Designing a nanobody against plethodontid modulating factor

How do you hold on to a surface that is both oily and acidic? On this face of plethodontid modulating factor, a salamander protein, hydrophobic side chains on a short helix and neighboring strands lie among carboxylates. A binder has to cover the first without stranding the second away from water. The structures here are models, so every effect on binding is a prediction.

The target: MRSTALLIVLVALFSTGEALRCYELDGTIVECEPGNDDICMYFNDGAEEFRRCGMRGECEDIDAIMKTDSTTFQCCSDDLCNA

The starting nanobody: QVQLVESGGGSVQPGGSLRLSCVVSGYTISGLRFGWFRQVPGKGLEWVSGINGANGNTYYADSVKGRFTISQDNAKNTVYLQMNSLKPEDTAMYYCAALRIHREQHDITLYWGKGTQVTVSS

Computed backbone of the complex, before any changes:
Amino acid sequence: MRSTALLIVLVALFSTGEALRCYELDGTIVECEPGNDDICMYFNDGAEEFRRCGMRGECEDIDAIMKTDSTTFQCCSDDLCNA
Amino acid sequence: QVQLVESGGGSVQPGGSLRLSCVVSGYTISGLRFGWFRQVPGKGLEWVSGINGANGNTYYADSVKGRFTISQDNAKNTVYLQMNSLKPEDTAMYYCAALRIHREQHDITLYWGKGTQVTVSS
Repeated sequence: MRSTALLIVLVALFSTGEALRCYELDGTIVECEPGNDDICMYFNDGAEEFRRCGMRGECEDIDAIMKTDSTTFQCCSDDLCNA
Repeated sequence: QVQLVESGGGSVQPGGSLRLSCVVSGYTISGLRFGWFRQVPGKGLEWVSGINGANGNTYYADSVKGRFTISQDNAKNTVYLQMNSLKPEDTAMYYCAALRIHREQHDITLYWGKGTQVTVSS
């Protein structure tokens, strides 16, 4: 039972093939968790800059709200793409 | 907690007008960016209009430009969507959405209201 649970966790980590990784706080690299692993985000409005994992639907909605400012908001789906 | 409550929906005849309200609690609207979205059952969300709460700049989808006006009242912490010259194709559930930038957490949060129904029919 415990060995099966541990194996399932390890297989999930390896069997995702290439779990999306994104930059986060202060250049920290994180493996995105299921349910938040479609894209990496990048934001910069000249005063603040941040990076995180996210979902494609979230990205589209944020982009629509941000569409007019000189703010840079980008989503990308390649590993470590939000450097 | 930031919460958004829409109101002002209802039924009108074509050519009529409605004003939707999005009352915000838990944060000042001058620190937020807003969008109005709409959804016809069985279809995806459509962006309608937006306002930057910090500078008051407004934006519109082509399908509503000239007919709809988004505005804000900081004293009431409320965003409005004035809808004029309504058409049957404007029939939808209308949602207010707000975007907050959390500088210390290096994060963006998107908040949604529960929606208000607008029905345009003769």

Numbering runs sequentially along each chain, with no antibody scheme. Every swap is in the binder, and each mutant is built on and compared with the incumbent, the best design so far. Swaps carry forward only when a mutant takes over that role.

1. We begin with Y59→K in CDR2, plus I108→L and T109→D in CDR3. Y59 rests on the target's T68, and T109 has no lasting contact. I108 nestles among the target's F43, F50, I62 and F73, with a backbone hydrogen bond to R52. The resulting binder is predicted to be much tighter and becomes the incumbent. It docks differently: K59 hydrogen-bonds to the backbone of the target's K67, L108 meets its E58 and I62, and D109 stays free. The binder's R33 trades the target's D69 for D45, which also gains hydrogen bonds from the binder's N52 and N55. This polar network may explain the gain, but no single swap can claim it.

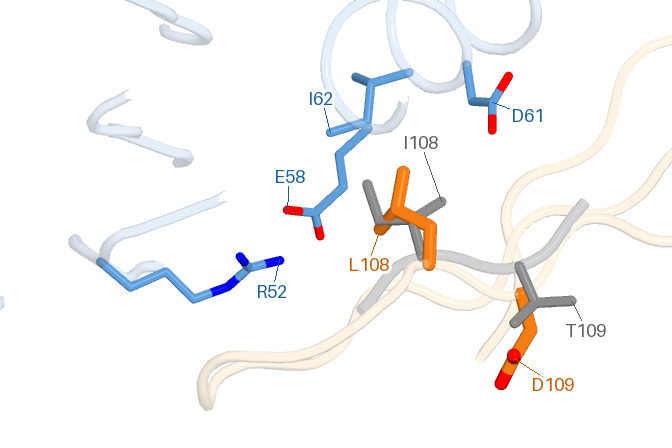
I108→L and T109→D near target R52, E58, D61 and I62, with the old binder laid onto the new pose; old side chains are gray, new ones orange and target residues blue. Here and below, any dashes link polar atoms that lie close in one sampled model; only those that persist from model to model count as bonds in the text.

2. Next come N52→P in CDR2 and E104→D in CDR3. N52 hydrogen-bonds to the target's D45, while E104 only brushes its R52. With both introduced, predicted affinity falls sharply. The model finds no reliable docking. Proline cannot donate the hydrogen bond and may distort the loop, though either swap could contribute.

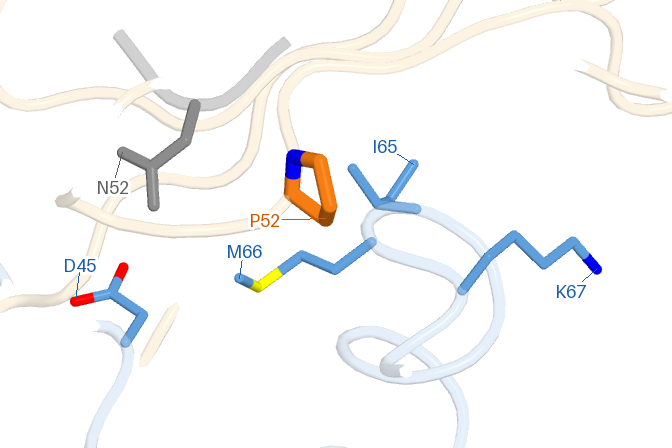
N52→P, laid onto the earlier pose, near target D45, I65, M66 and K67.

3. R33→P replaces a CDR1 arginine that pairs with the target's D45 and leans on its M66. This form is predicted to grip far less tightly. Proline merely grazes the target's I65, M66 and D69, the binder moves, and its N52 also lets go of D45. The arginine probably anchors that polar cluster.

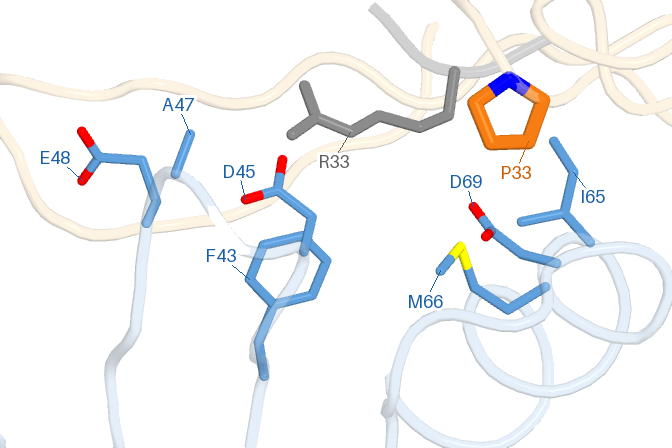
R33→P near target D45, I65, M66 and D69.

4. L108→M changes the leucine lying against the target's E58 and I62. The result is a looser binder in the model. Methionine reaches the target's F43, F50 and F73, as the original isoleucine did, and the binder's R33 slips from target D45 back to D69. Reaching that aromatic patch seems to cost the more favorable docking.

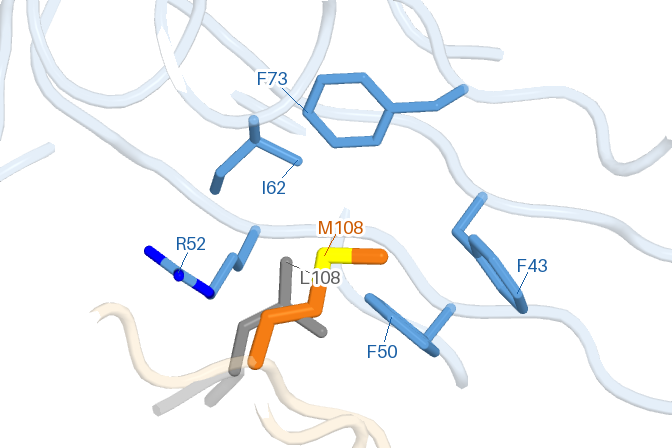
L108→M near target F43, F50, I62 and F73, with the old binder laid onto the new pose.

5. L99→Y alters a CDR3 leucine seated on D61, I62 and I65 of the target's helix. With tyrosine introduced, predicted affinity drops steeply. No convincing complex emerges, perhaps because the ring is too big for a space that suits leucine.

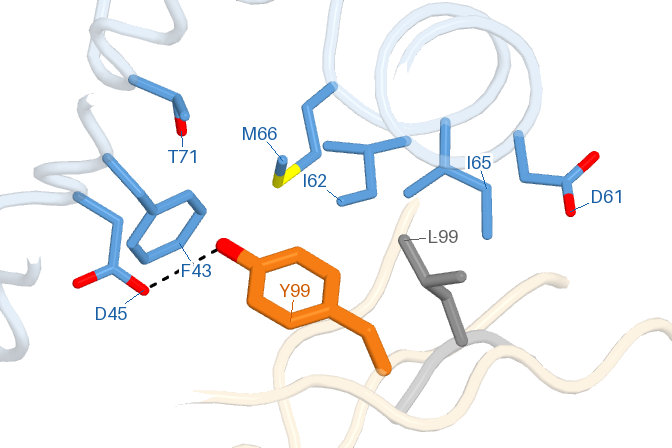
L99→Y near target D61, I62, I65 and M66.

6. L108→R puts a positive charge in place of the leucine beside the target's E58 and I62. This form is predicted to grip more tightly and is the new incumbent. Arginine lies against the target's G57 and forms a salt bridge with D61, a likely source of the gain on this acidic helix.

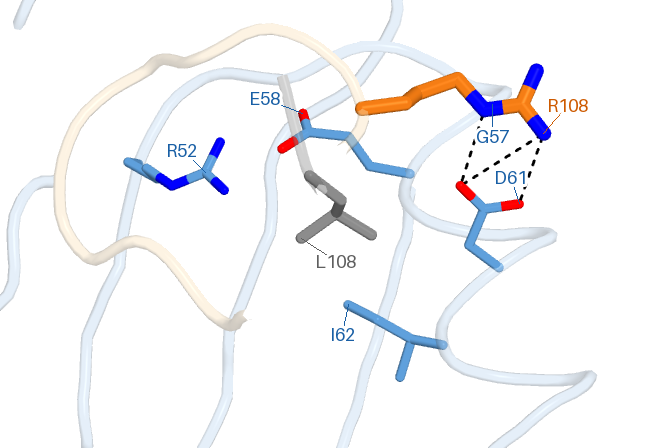
L108→R near target G57, E58, D61 and I62.

7. Q105→D changes a CDR3 glutamine that touches the target's N36. The mutant is predicted to bind about as tightly as the incumbent and is not kept. D105 makes a backbone hydrogen bond to the target's R52, while the binder's H106 picks up N36, apparently an even exchange.

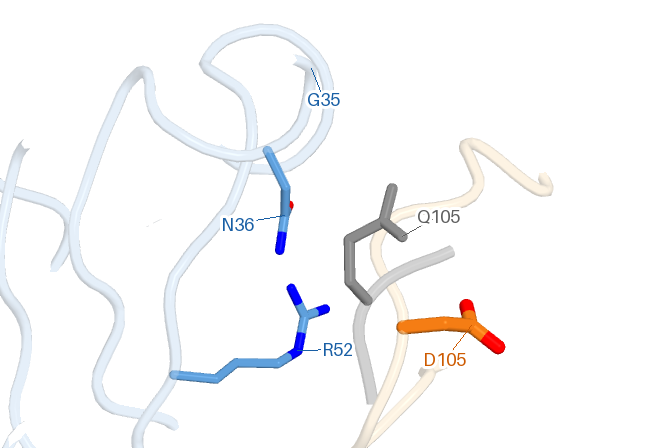
Q105→D near target G35, N36 and R52.

8. F34→N in CDR1 arrives with L99→M and Q105→R. F34 skims the target's I65, L99 sits on its helix, and Q105 touches its N36. With these introduced, computed affinity falls a long way. N34 and R105 keep the old contacts, but M99 loses the target's I65. That may matter, as may removing an aromatic that probably supports the nanobody's core.

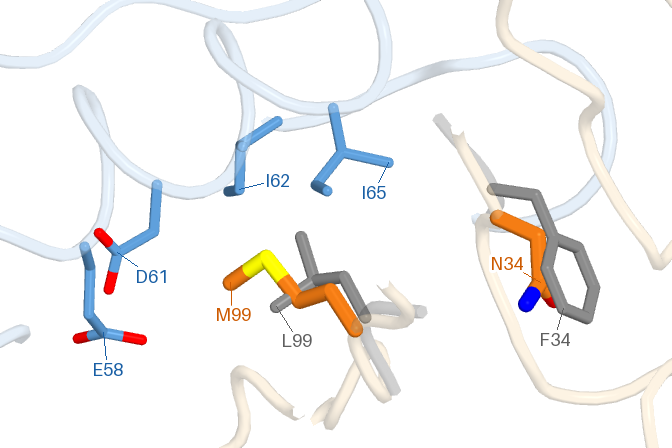
L99→M and F34→N near target E58, D61, I62 and I65.

9. This mutant combines K59→Y, Q105→E and R108→L, whose old residues meet the target's K67 backbone, N36, and G57 and D61, respectively. It is predicted to grip less tightly. Y59 finds no stable partner, E105 grazes the target's R52, and L108 returns to its E58 and I62. The binder's framework W47 also loses its hydrogen bond to the target's I65 backbone. The lost polar links are plausible causes, but the swaps cannot be separated.

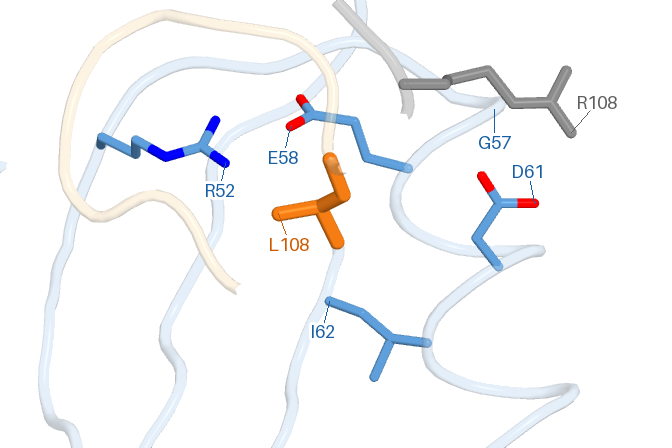
R108→L near target G57, E58, D61 and I62.

10. N52→E is paired with L110→F in CDR3. N52 bonds to the target's D45, and L110 covers its D61 and I65. The result is a far looser binder by prediction. F110 keeps leucine's partners, whereas E52 leaves D45 for the target's M66. Repulsion between carboxylates is a reasonable suspect.

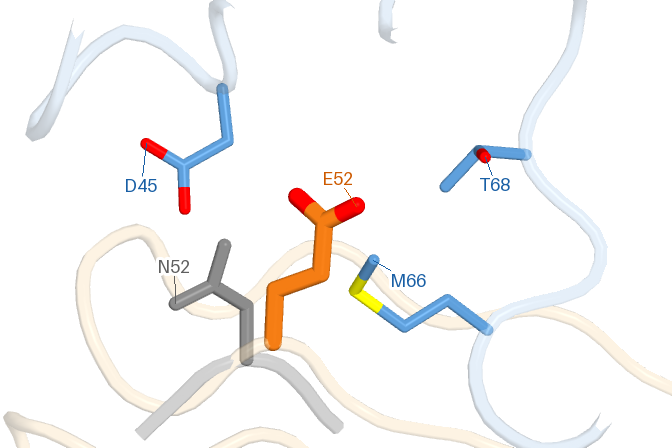
N52→E near target D45, M66 and T68.

11. F34→Y and N52→S change residues that skim the target's I65 and bond to its D45, respectively. With both introduced, predicted affinity falls heavily. Y34 still skims I65, and S52 hardly reaches D45. Serine may be too short, although the tyrosine could share the blame.

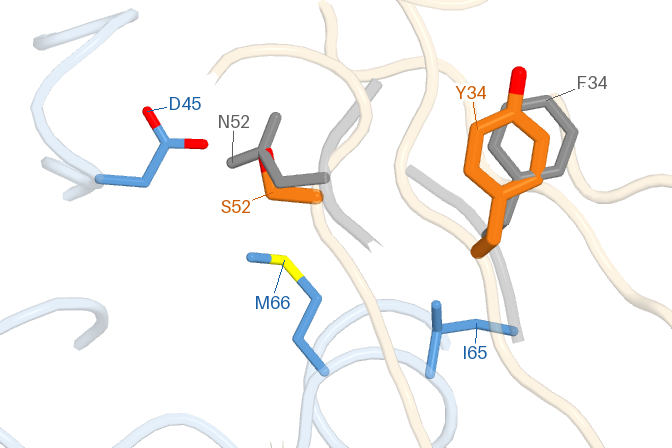
N52→S and F34→Y near target D45, I65 and M66.

12. R108→F replaces the arginine paired with the target's D61. This form is expected to grip far less tightly. The ring lies across the target's E58, D61 and I62, and the binder's W47 loses its bond to the I65 backbone. A bulky ring probably crowds these acids while offering no countercharge.

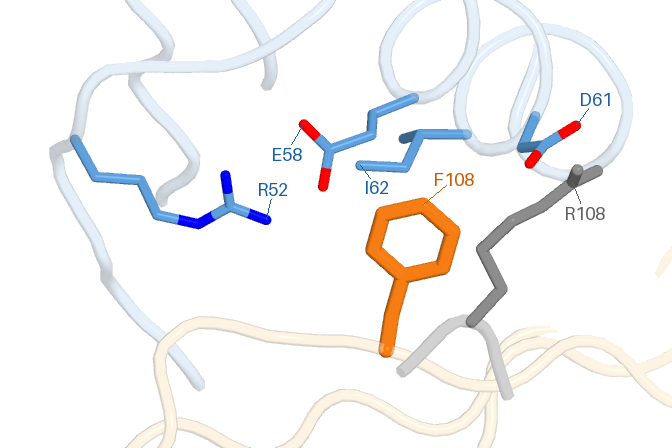
R108→F near target E58, D61 and I62, with the old binder laid onto the new pose.

13. Here L99→R, E104→Q and L110→G come together. Both leucines rest on the target's helix, and E104 brushes its R52. The resulting binder is predicted to be much looser. It has no dependable docking, plausibly because both leucines covering the target's I65 are gone at once.

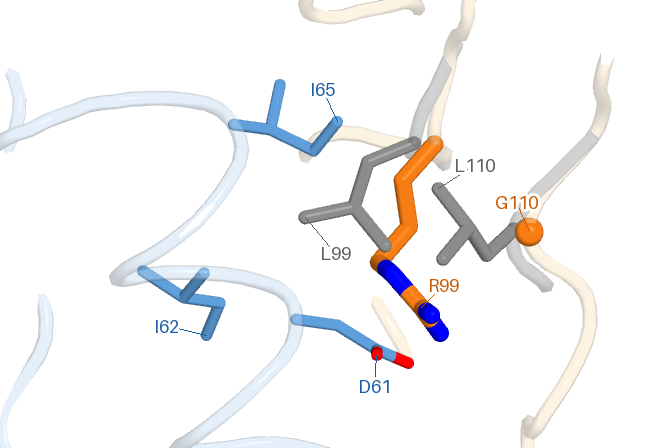
L99→R and L110→G, laid onto the earlier pose, near target D61, I62 and I65.

14. Q105→L and L110→F change the residues at the target's N36 and at its D61 and I65. With these introduced, modeled affinity falls. Both retain their partners, and L105 adds the target's C53, so the contacts do not explain the loss.

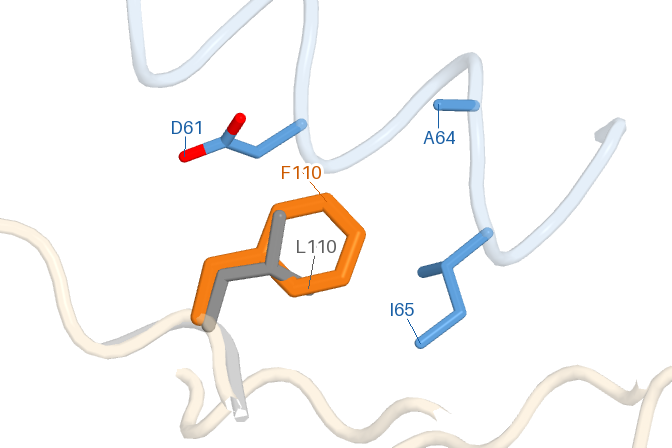
L110→F near target D61, A64 and I65.

15. F34→Y joins A97→G and E104→K in CDR3. F34 and A97 sit at the fringe of the target's I65, and E104 at the fringe of its R52. This form is predicted to grip less tightly. All stay peripheral, and the binder's F37 gains the target's A64, leaving no obvious cause at the interface.

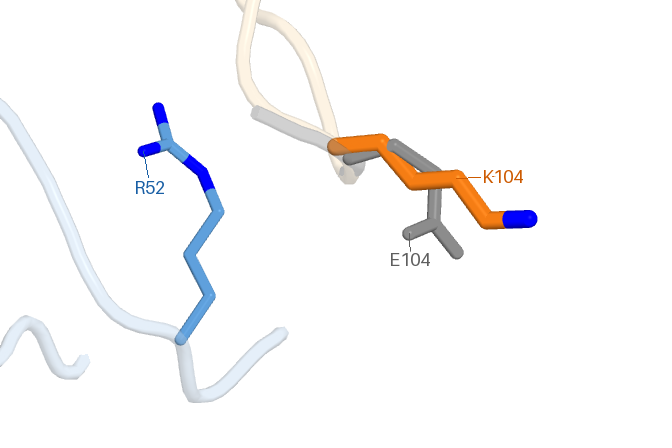
E104→K near target R52.

16. L110→I reshapes the side chain over the target's D61 and I65. The mutant is predicted to be about as tight as the incumbent, which stays. Isoleucine keeps the same partners, suggesting that either branching pattern fits.

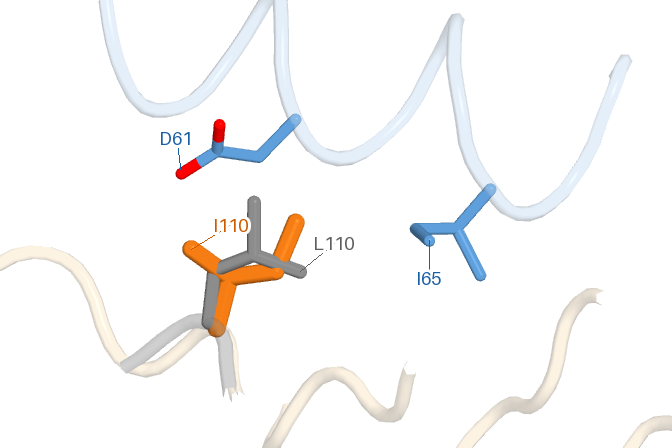
L110→I near target D61 and I65.

17. L99→T shortens the residue on the target's D61, I62 and I65. With threonine introduced, predicted affinity drops sharply. T99 loses I62, and the binder resettles, its R33 and N52 leaving the target's D45 for E48. Leucine's size and shape probably help hold the whole interface in register.

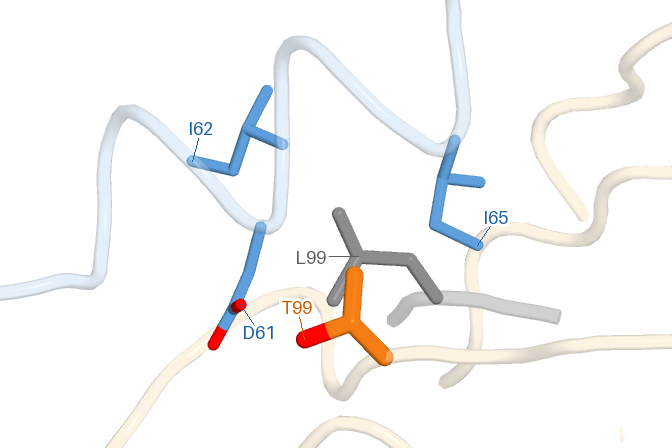
L99→T near target D61, I62 and I65.

18. Q105→D and R108→L replace the glutamine at the target's N36 and the arginine at its G57 and D61. This form is predicted to grip more tightly and becomes the incumbent. D105 only grazes the target's R52, and L108 meets its E58 and I62. The binder's H106 now lies on the target's F50 and takes over from the binder's H102 in making a backbone hydrogen bond to R52, although binder D107 comes close to the like-charged target E58. Q105→D alone was neutral, and leucine trailed arginine while Q105 was present, so the swaps appear to cooperate, perhaps by resettling CDR3.

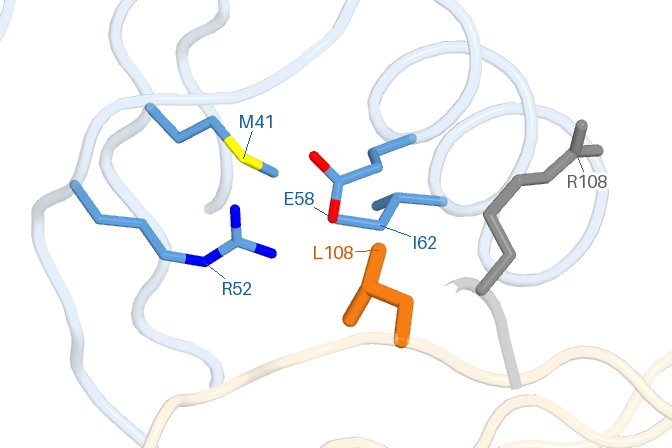
R108→L near target M41, R52, E58 and I62, with the old binder laid onto the new pose.

Mutant 18 is the best overall. It carries Y59→K, Q105→D, I108→L and T109→D, has a confidently modeled interface, and is predicted to bind far more tightly than the start.

Its sequence: QVQLVESGGGSVQPGGSLRLSCVVSGYTISGLRFGWFRQVPGKGLEWVSGINGANGNTKYADSVKGRFTISQDNAKNTVYLQMNSLKPEDTAMYYCAALRIHREDHDLDLYWGKGTQVTVSS

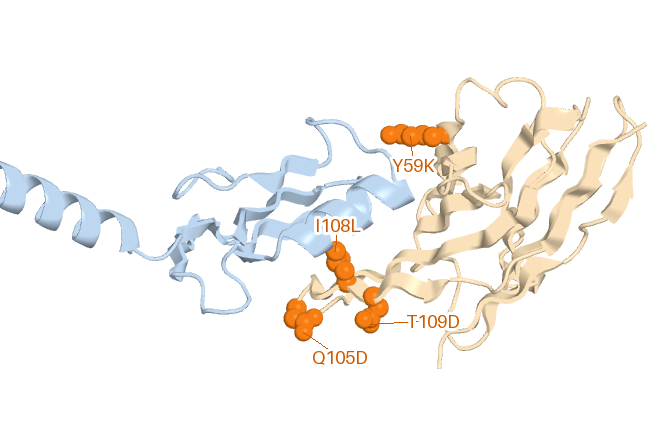
The final complex, with the target pale blue, the binder pale orange and side chains that differ from the start as orange spheres.

What does this target want? The predictions favor medium-sized aliphatic cover for its helix around I62 and I65: leucine at binder position 99, and leucine or isoleucine at 110. The binder's framework F37 and W47 help along the same stretch, while its I101 and H106 cover the target's aromatic strand patch at F43 and F50. The favored designs also surround the target's D45 with a positive charge and hydrogen-bond donors, from binder R33, N52 and N55, and reach the target's K67 backbone with K59.

Position 108 depends on its neighbors: the predictions favor arginine when 105 is glutamine, but leucine with aspartate at 105 does best. They disfavor methionine or phenylalanine at 108, tyrosine or threonine at 99, and proline at 33. Every mutant that replaced N52 or F34 also fared worse, though always alongside other swaps. Above all, the models favor keeping the hold on the target's D45 and the close fit over its helix together.